# Fitting a helical minibinder to phosphinothricin N-acetyltransferase

This site on phosphinothricin N-acetyltransferase from Limosilactobacillus posed a mixed chemical problem. A helix displayed leucine, proline and methionine among positively charged side chains, while a nearby glycine-rich loop offered mostly backbone. A binder had to cover nonpolar surface while leaving polar groups with partners or access to water.

Target sequence: MTIKFELATNKDLPKIVEIYNEAIPTHQSTADLEPITIDDRIDWFNSFDDTHPIWLIKANDETVGWVALEQMYGRAAYQKSAEIAIYLSPNGQGKGIGPQAIQFLKDQAKELGLKAIAAYVLSQNLPSRKMFERSGFAEWGHLPKVCIFDDIERDIYIYGYHPND

Starting minibinder, 67 residues: SFSREESIEIMLNLAQQLVNEFEDMAEFYIEIMEELIEESDEELQEELREILEEAIEEFEKALEERQ

A model of the two together, with the target as the first chain:
Amino acid sequence: MTIKFELATNKDLPKIVEIYNEAIPTHQSTADLEPITIDDRIDWFNSFDDTHPIWLIKANDETVGWVALEQMYGRAAYQKSAEIAIYLSPNGQGKGIGPQAIQFLKDQAKELGLKAIAAYVLSQNLPSRKMFERSGFAEWGHLPKVCIFDDIERDIYIYGYHPND
Amino acid sequence: SFSREESIEIMLNLAQQLVNEFEDMAEFYIEIMEELIEESDEELQEELREILEEAIEEFEKALEERQ
């Protein structure tokens, strides 16, 4: 199986939204509770650029996910920082793509001159928490009980990494 | 830190992911499931271990059938 990371274009936004919406009912990856529309994400997609890109994950030429280095908080002082996003469709899961995606983002952050990258992970998503720990990320923060899913309170862990330190 | 119901839900989700894995990621999921068992109250550990053992059996069957 050949895994490739390819820069996304505007034509890819519907697939990106589709994969994102598949994650919403799992309550594992996103704090959005309802499906989003393509229109909801036009401005978000257009915010990516040469320093904060978004890529498709291709497995044997099929789009099975996407990864991004998102602008963090949208403030100028964070311009050398990024928030990690990794989303896999169901048919991209169970194939060892997660660790490869994290390594790809670490390598890209270094090449792009980013100084800090951070992932926000829901407390019950134990696979993601373990993957970031094994990938050299450190726990930079713990936000207790900041999310609610069906009356269940969940924490956010912040895993951080400095590409050039 | 997880309630009984949360631990069972998380464990069942991990079991489903393990059953769908190729061999090289199976140990990763098993280690996570074992850590959740160890962190759980003694009364809950037996129930969670039964889930783990059943998941391993189902994973081994699924791996053989993928030929």
């Amino acid at each position: 199986m050949t895994i490739k990371f390819e820069l996304a274009t505007n034509k890819d936004l519907p697939k990106i939204v589709e994969i994102y919406n598949e994650a919403i009912p799992t309550h594992q990856s996103t704090a959005d509770l309802e499906p989003i529309t393509i229109d909801d994400r036009i401005d978000w997609f257009n915010s990516f650029d040469d320093t904060h890109p978004i890529w498709l994950i291709k497995a044997n030429d099929e789009t099975v996910g996407w990864v991004a280095l998102e602008q963090m908080y949208g403030r100028a002082a964070y311009q050398k920082s990024a928030e990690i996003a990794i989303y896999l469709s169901p048919n991209g899961q169970g194939k060892g793509i997660g660790p490869q995606a994290i390594q790809f983002l670490k390598d890209q952050a270094k090449e792009l001159g980013l100084k800090a990258i951070a992932a926000y992970v829901l407390s019950q998503n134990l696979p993601s928490r373990k993957m970031f720990e094994r990938s050299g990320f450190a726990e930079w923060g713990h936000l207790p009980k900041v999310c609610i899913f069906d009356d269940i309170e969940r924490d956010i862990y912040i895993y951080g990494y400095h590409p050039n330190d | 830190s997880f309630s009984r119901e949360e631990s069972i839900e998380i464990m069942l989700n991990l079991a489903q992911q393990l059953v769908n894995e190729f061999e090289d990621m199976a140990e990763f999921y098993i280690e996570i499931m074992e850590e959740l068992i160890e962190e759980s109250d003694e009364e809950l550990q037996e129930e969670l271990r039964e889930i783990l053992e059943e998941a391993i059996e189902e994973f081994e069957k699924a791996l053989e059938e993928r030929q």

The structures and binding effects described here may be plausible, but all were computed and none measured.

## The target helix and the glycine-rich loop

The first design combined the binder substitutions F2E and F28W. F2 had rested against target S123, Q124 and L126, and F28, in binder helix 2, among target P127, K130, M131 and R134. The pair was predicted to be strongly deleterious. No reliable bound arrangement emerged; a charge beside leucine or an oversized indole ring could have been responsible.

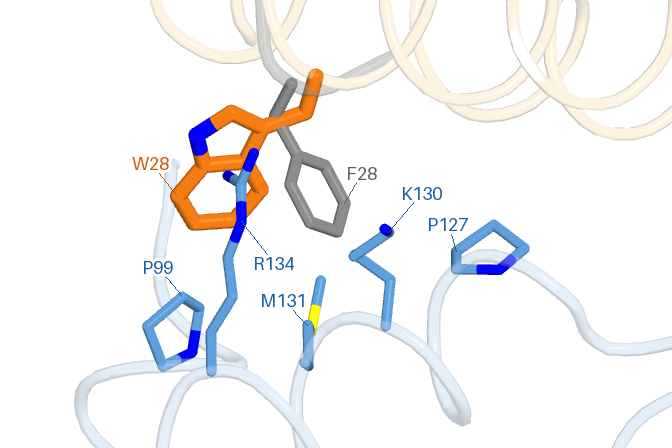
F28W overlaid on the earlier pose, with the old side chain gray, the new one orange and target P127, K130, M131 and R134 blue. Each close-up shows one of several predicted models, with close polar atoms joined by dashes; the text goes by what most predictions agree on, which may be fewer bonds.

Next came F22S and E35D. Binder loop residue F22 had touched target K95 and made a backbone hydrogen bond with target G94, while E35 formed a salt bridge with target K130. Predicted affinity increased, and both substitutions were carried forward. Serine kept the backbone bond and aspartate the salt bridge, suggesting that the ring was dispensable and a shorter acid sufficient, though neither observation explained the gain.

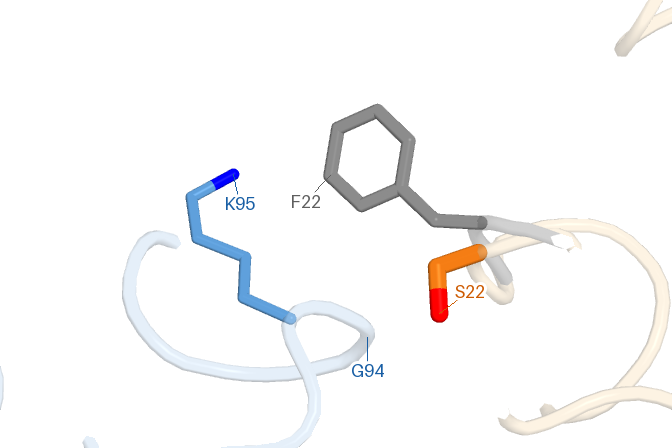
F22S beside target G94 and K95.

L14A, Y29H and E31L altered binder L14 and Y29, which lay against target P127, and E31, which paired with target R134. Together they were predicted to weaken binding greatly relative to the best design so far. The binder could not be placed with confidence. Thinner nonpolar cover for the proline and loss of the charge pair were both plausible causes.

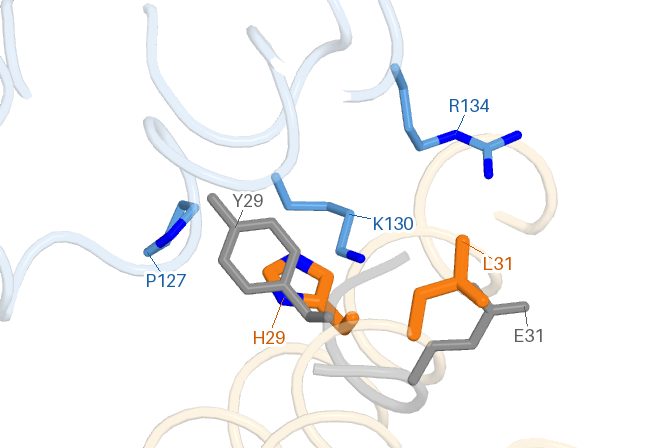
E31L and Y29H near target P127, K130 and R134.

Y29W and E31Y put larger aromatic groups at binder positions that had contacted target P127 and R134, respectively. Predicted affinity decreased sharply, leaving no dependable model of the complex. Tyrosine could not supply glutamate's negative charge, and either ring may have crowded the target helix.

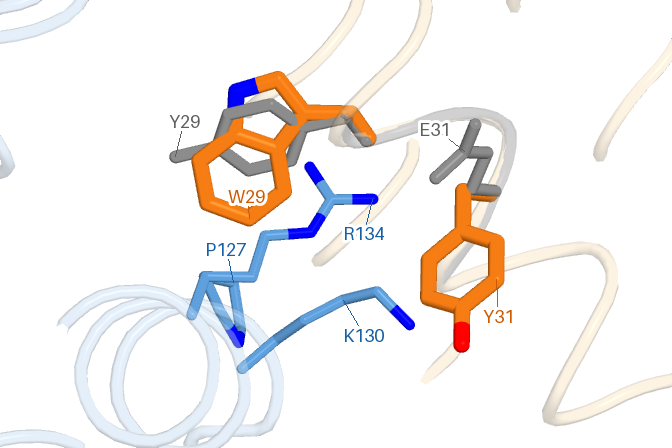
E31Y and Y29W overlaid on the earlier pose, with target P127, K130 and R134.

In another design, F28L replaced the binder ring lying between target P127 and R134, and E31R reversed the charge paired with that arginine. The combination was predicted to be highly deleterious. Its contacts were uncertain, but an arginine facing another arginine would be expected to turn attraction into repulsion.

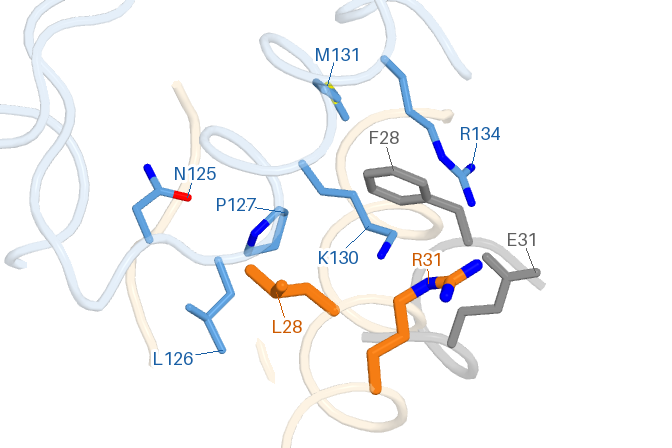
F28L and E31R superimposed on the earlier pose, near target P127, K130, M131 and R134.

## Around target Q124 and L126

I10V shortened a residue of binder helix 1 that touched target Q124 and L126, while D35G removed the acid paired with target K130. Modelled binding weakened greatly. Valine retained the same neighbors, but glycine made no lasting contact, and binder E6 lost its salt bridge to target R154. Lost charge pairing and glycine's tendency to loosen helices may both have contributed.

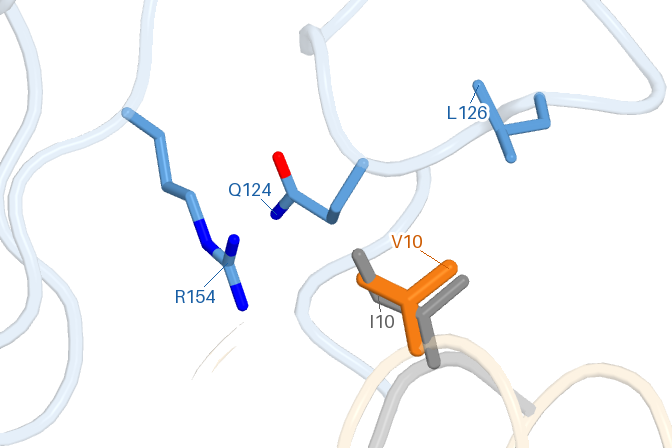
I10V with target Q124, L126 and R154.

I10K placed a charge at the same contact with target Q124 and L126, and S22T added a methyl group to the residue bonded to target G94. Predicted affinity fell steeply. Lysine hydrogen-bonded to the target Q124 backbone, but threonine disengaged. Although salt bridges formed elsewhere, binder E9, L14 and E21 lost their contacts with target R154, P127 and G94, respectively, suggesting an unfavorable shift of the binder.

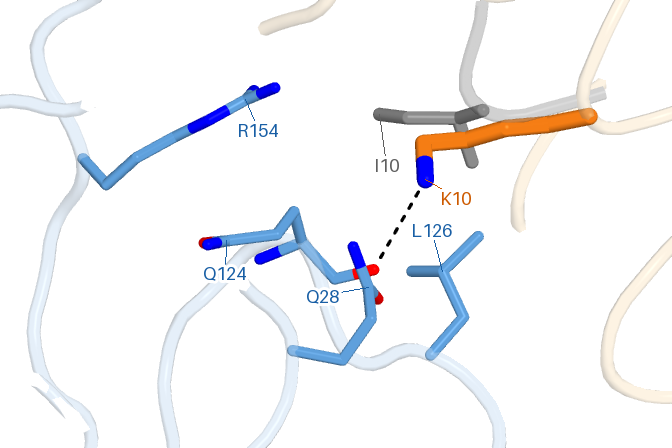
I10K among target Q28, Q124, L126 and R154.

F2Y added a hydroxyl to the ring beside target S123, Q124 and L126, and S22N changed the partner of target G94. This design was predicted to be neutral and was not retained. Tyrosine hydrogen-bonded to target R129 and the S123 backbone. However, asparagine only grazed the glycine-rich loop, binder D35 lost its salt bridge and binder I32 left target P127, so gains and losses may have cancelled.

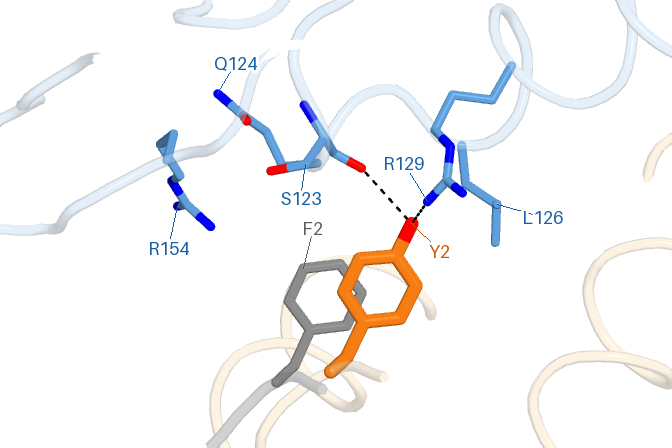
F2Y beside target S123, Q124, L126 and R129.

## The nonpolar patch and its charged rim

N20H changed a binder residue at the fringe of target G94, while F28M replaced the ring against target P127, K130, M131 and R134. The pair was predicted to weaken binding severely and yielded no trustworthy pose. Flexible methionine may have filled the space less well than a flat ring, although histidine's effect could not be separated.

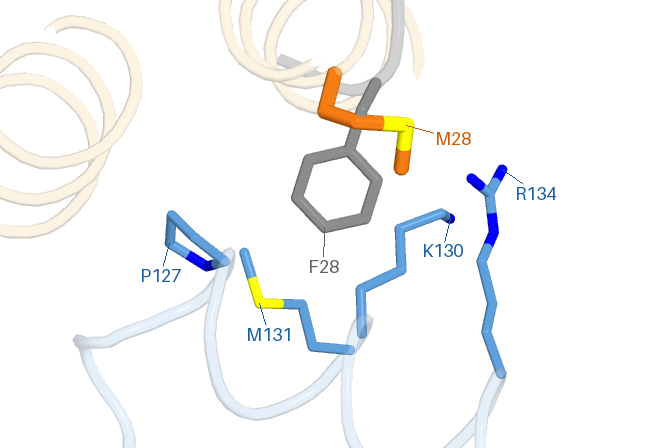
F28M overlaid on the earlier pose, with target P127, K130, M131 and R134.

F28Y added a hydroxyl within that same patch, and D35P replaced the partner of target K130. A large decrease in predicted affinity followed, with the binder's placement unresolved. Proline lacks both the charge and the backbone amide hydrogen that supports a helix, so this result said little about tyrosine alone.

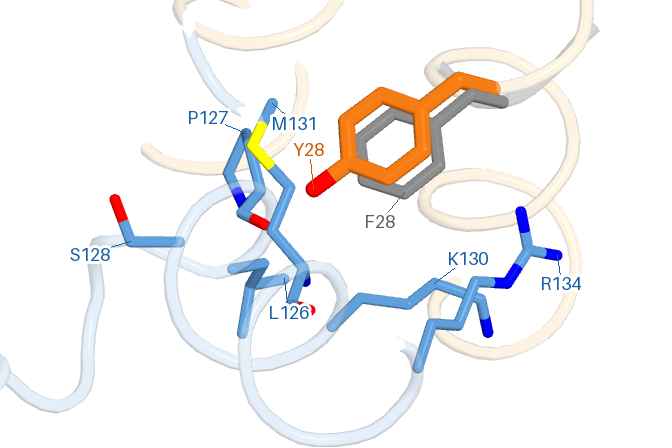
F28Y superimposed on the earlier pose, near target P127, K130, M131 and R134.

F2Y, at the contact with target S123, Q124 and L126, was then paired with E6D, which shortened an acid bridging to target R154. The design was predicted to be strongly deleterious. Tyrosine again made its hydrogen bonds, though without packing against target L126, and aspartate kept the salt bridge. These contacts did not readily explain so large a loss.

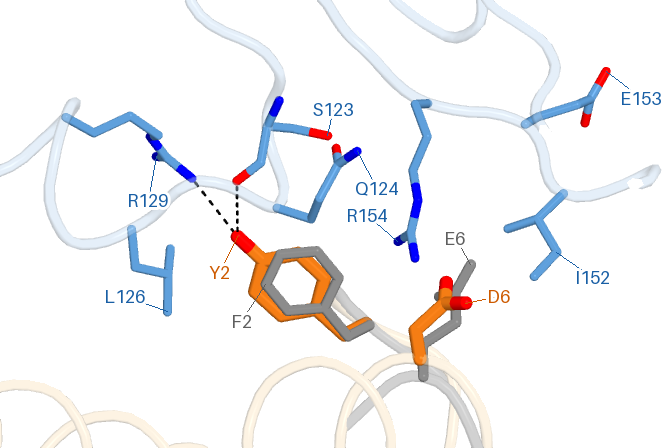
F2Y and E6D with target S123, L126, R129 and R154.

E9D, E31Q and I32K changed the binder acids paired with target R154 and R134 and the isoleucine covering target L126, P127 and K130. Predicted binding became far weaker, and no credible complex was obtained. Neutralizing an acid while placing lysine on a nonpolar patch with a positive rim probably suited the site poorly.

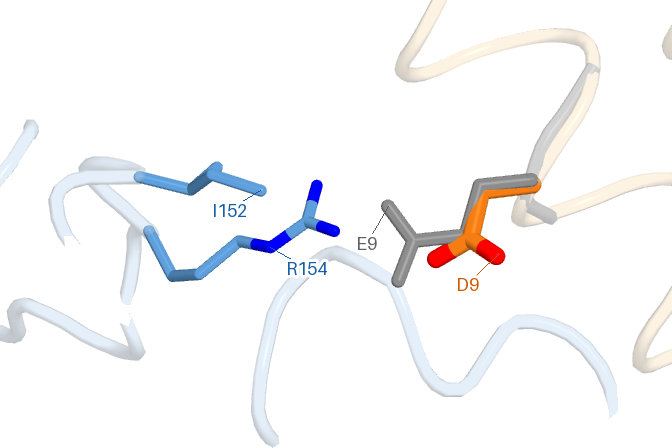
E9D overlaid on the earlier pose, beside target I152 and R154.

I32V alone trimmed a carbon from the binder side chain against target L126, P127 and K130. It was predicted to be beneficial and joined the best design so far. Valine kept those neighbors and binder L36 reached target L126, although binder E9 lost its salt bridge in this model. The smaller side chain may have let helix 2 settle more comfortably.

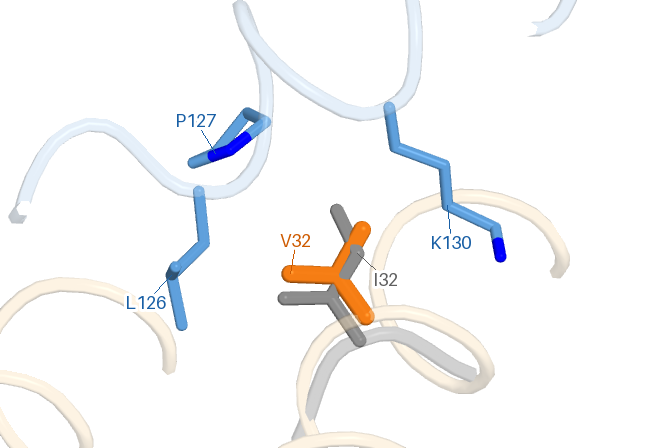
I32V against target L126, P127 and K130.

## The interface edges and the helices behind them

A26G in binder helix 2 and E57A in helix 3 changed residues with no persistent target contact. Predicted affinity increased, and both were kept. Neither new residue engaged the target, and binder E21 drew away from target G94, so the contacts offered no explanation for the gain.

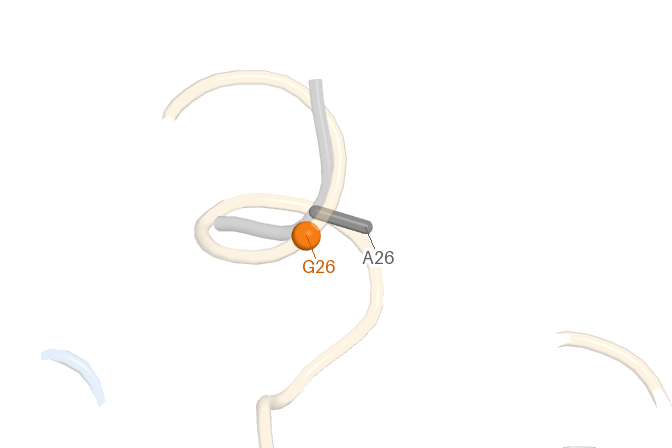
A26G, with no target residue near enough to draw.

F2Y was next combined with E21A and E58A. Binder F2 had touched target S123, Q124 and L126, E21 had skimmed target G94 and K95, and E58 had no stable partner on the target. The substitutions were predicted to strengthen binding and were carried forward. Tyrosine bonded to target R129 and the S123 backbone while staying against L126. Binder S22 gained a further hydrogen bond to target G94, and binder M25 spread onto target G94 and K95, though binder V32 left target P127. Given tyrosine's mixed history, the gain may also have depended on this closer fit at the loop.

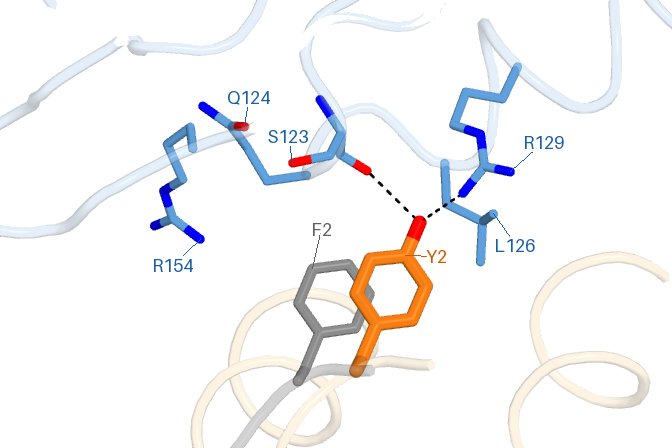
F2Y near target S123, Q124, L126 and R129.

E43D in a binder loop and E54K in helix 3 altered positions that made no sustained contact with the target. Predicted affinity decreased greatly. Both remained off the interface, while binder V32 regained target P127 and binder M25 lost target P99. An indirect effect on fold or overall charge was possible, but the cause was unclear.

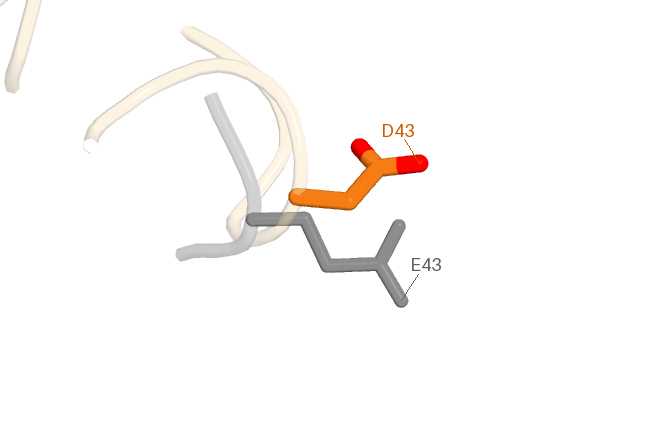
E43D, with no target residue close enough to show.

E9S, A21V and F28L replaced an acid again paired with target R154, an alanine brushing target G94 and the ring on the target helix. This set was predicted to be highly deleterious. Leucine kept the ring's neighbors and valine packed against target G94, but serine made no steady contact and binder Y2 lost its hydrogen bonds and packing. The damage may therefore have arisen near the binder's N-terminus as much as at position 28.

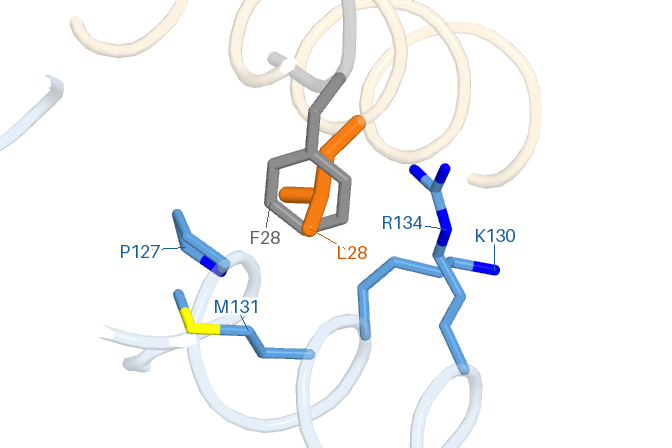
F28L among target P127, K130, M131 and R134.

Y2R, L36R and E39L changed the tyrosine contacting target S123, L126 and R129, the leucine on target L126 and an acid at the edge of target K130. Binding was predicted to weaken drastically, and the model gave no reliable placement. Added positive charge near target R129 and K130, with less nonpolar cover for L126, was a likely cause.

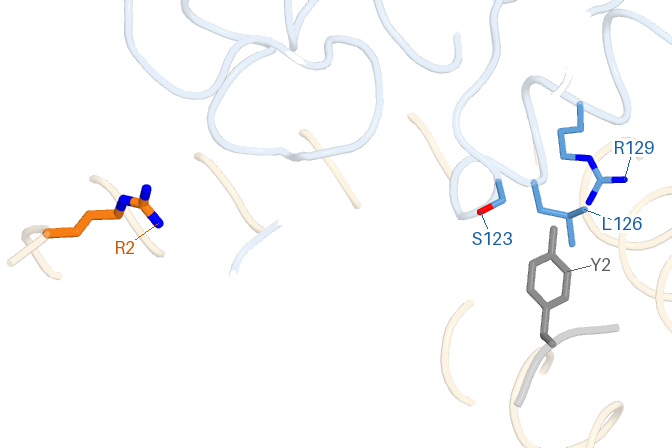
Y2R overlaid on the earlier pose, with target S123, L126 and R129.

## The interface as a whole

The best design overall carried F2Y, E21A, F22S, A26G, I32V, E35D, E57A and E58A. Its predicted affinity was far higher than that of the start, and its interface was modelled with confidence.

Final sequence: SYSREESIEIMLNLAQQLVNASEDMGEFYIEVMEDLIEESDEELQEELREILEEAIAAFEKALEERQ

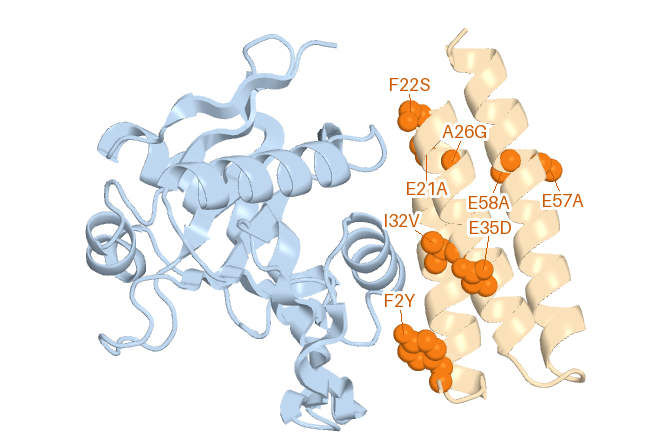
The final complex, with the target pale blue, the binder pale orange and side chains that differ from the start as orange spheres.

The predictions favored nonpolar cover for target L126, P127 and M131, supplied by binder I10, L14, F28, Y29, V32 and L36. Valine at binder position 32 was the only substitution whose benefit was isolated. Phenylalanine appeared the safest choice at 28, although every alternative came with other changes.

Around this patch, the models favored acids facing the target's positive charges: binder E6 and E9 toward R154, E31 toward R134 and D35 toward K130. At the glycine-rich loop, they favored small residues at binder positions 21 and 22, with S22 bonding to target backbone and M25 packing alongside. Binder Y2 added hydrogen bonds to target S123 and R129, but its designs fared differently depending on the accompanying substitutions.

The predictions argued against combinations that put positive charge at binder positions 2, 10, 31, 32 or 36, removed the rim acids, or placed glycine or proline at 35. Substitutions away from the interface moved predicted affinity in both directions, so they could not be assumed harmless.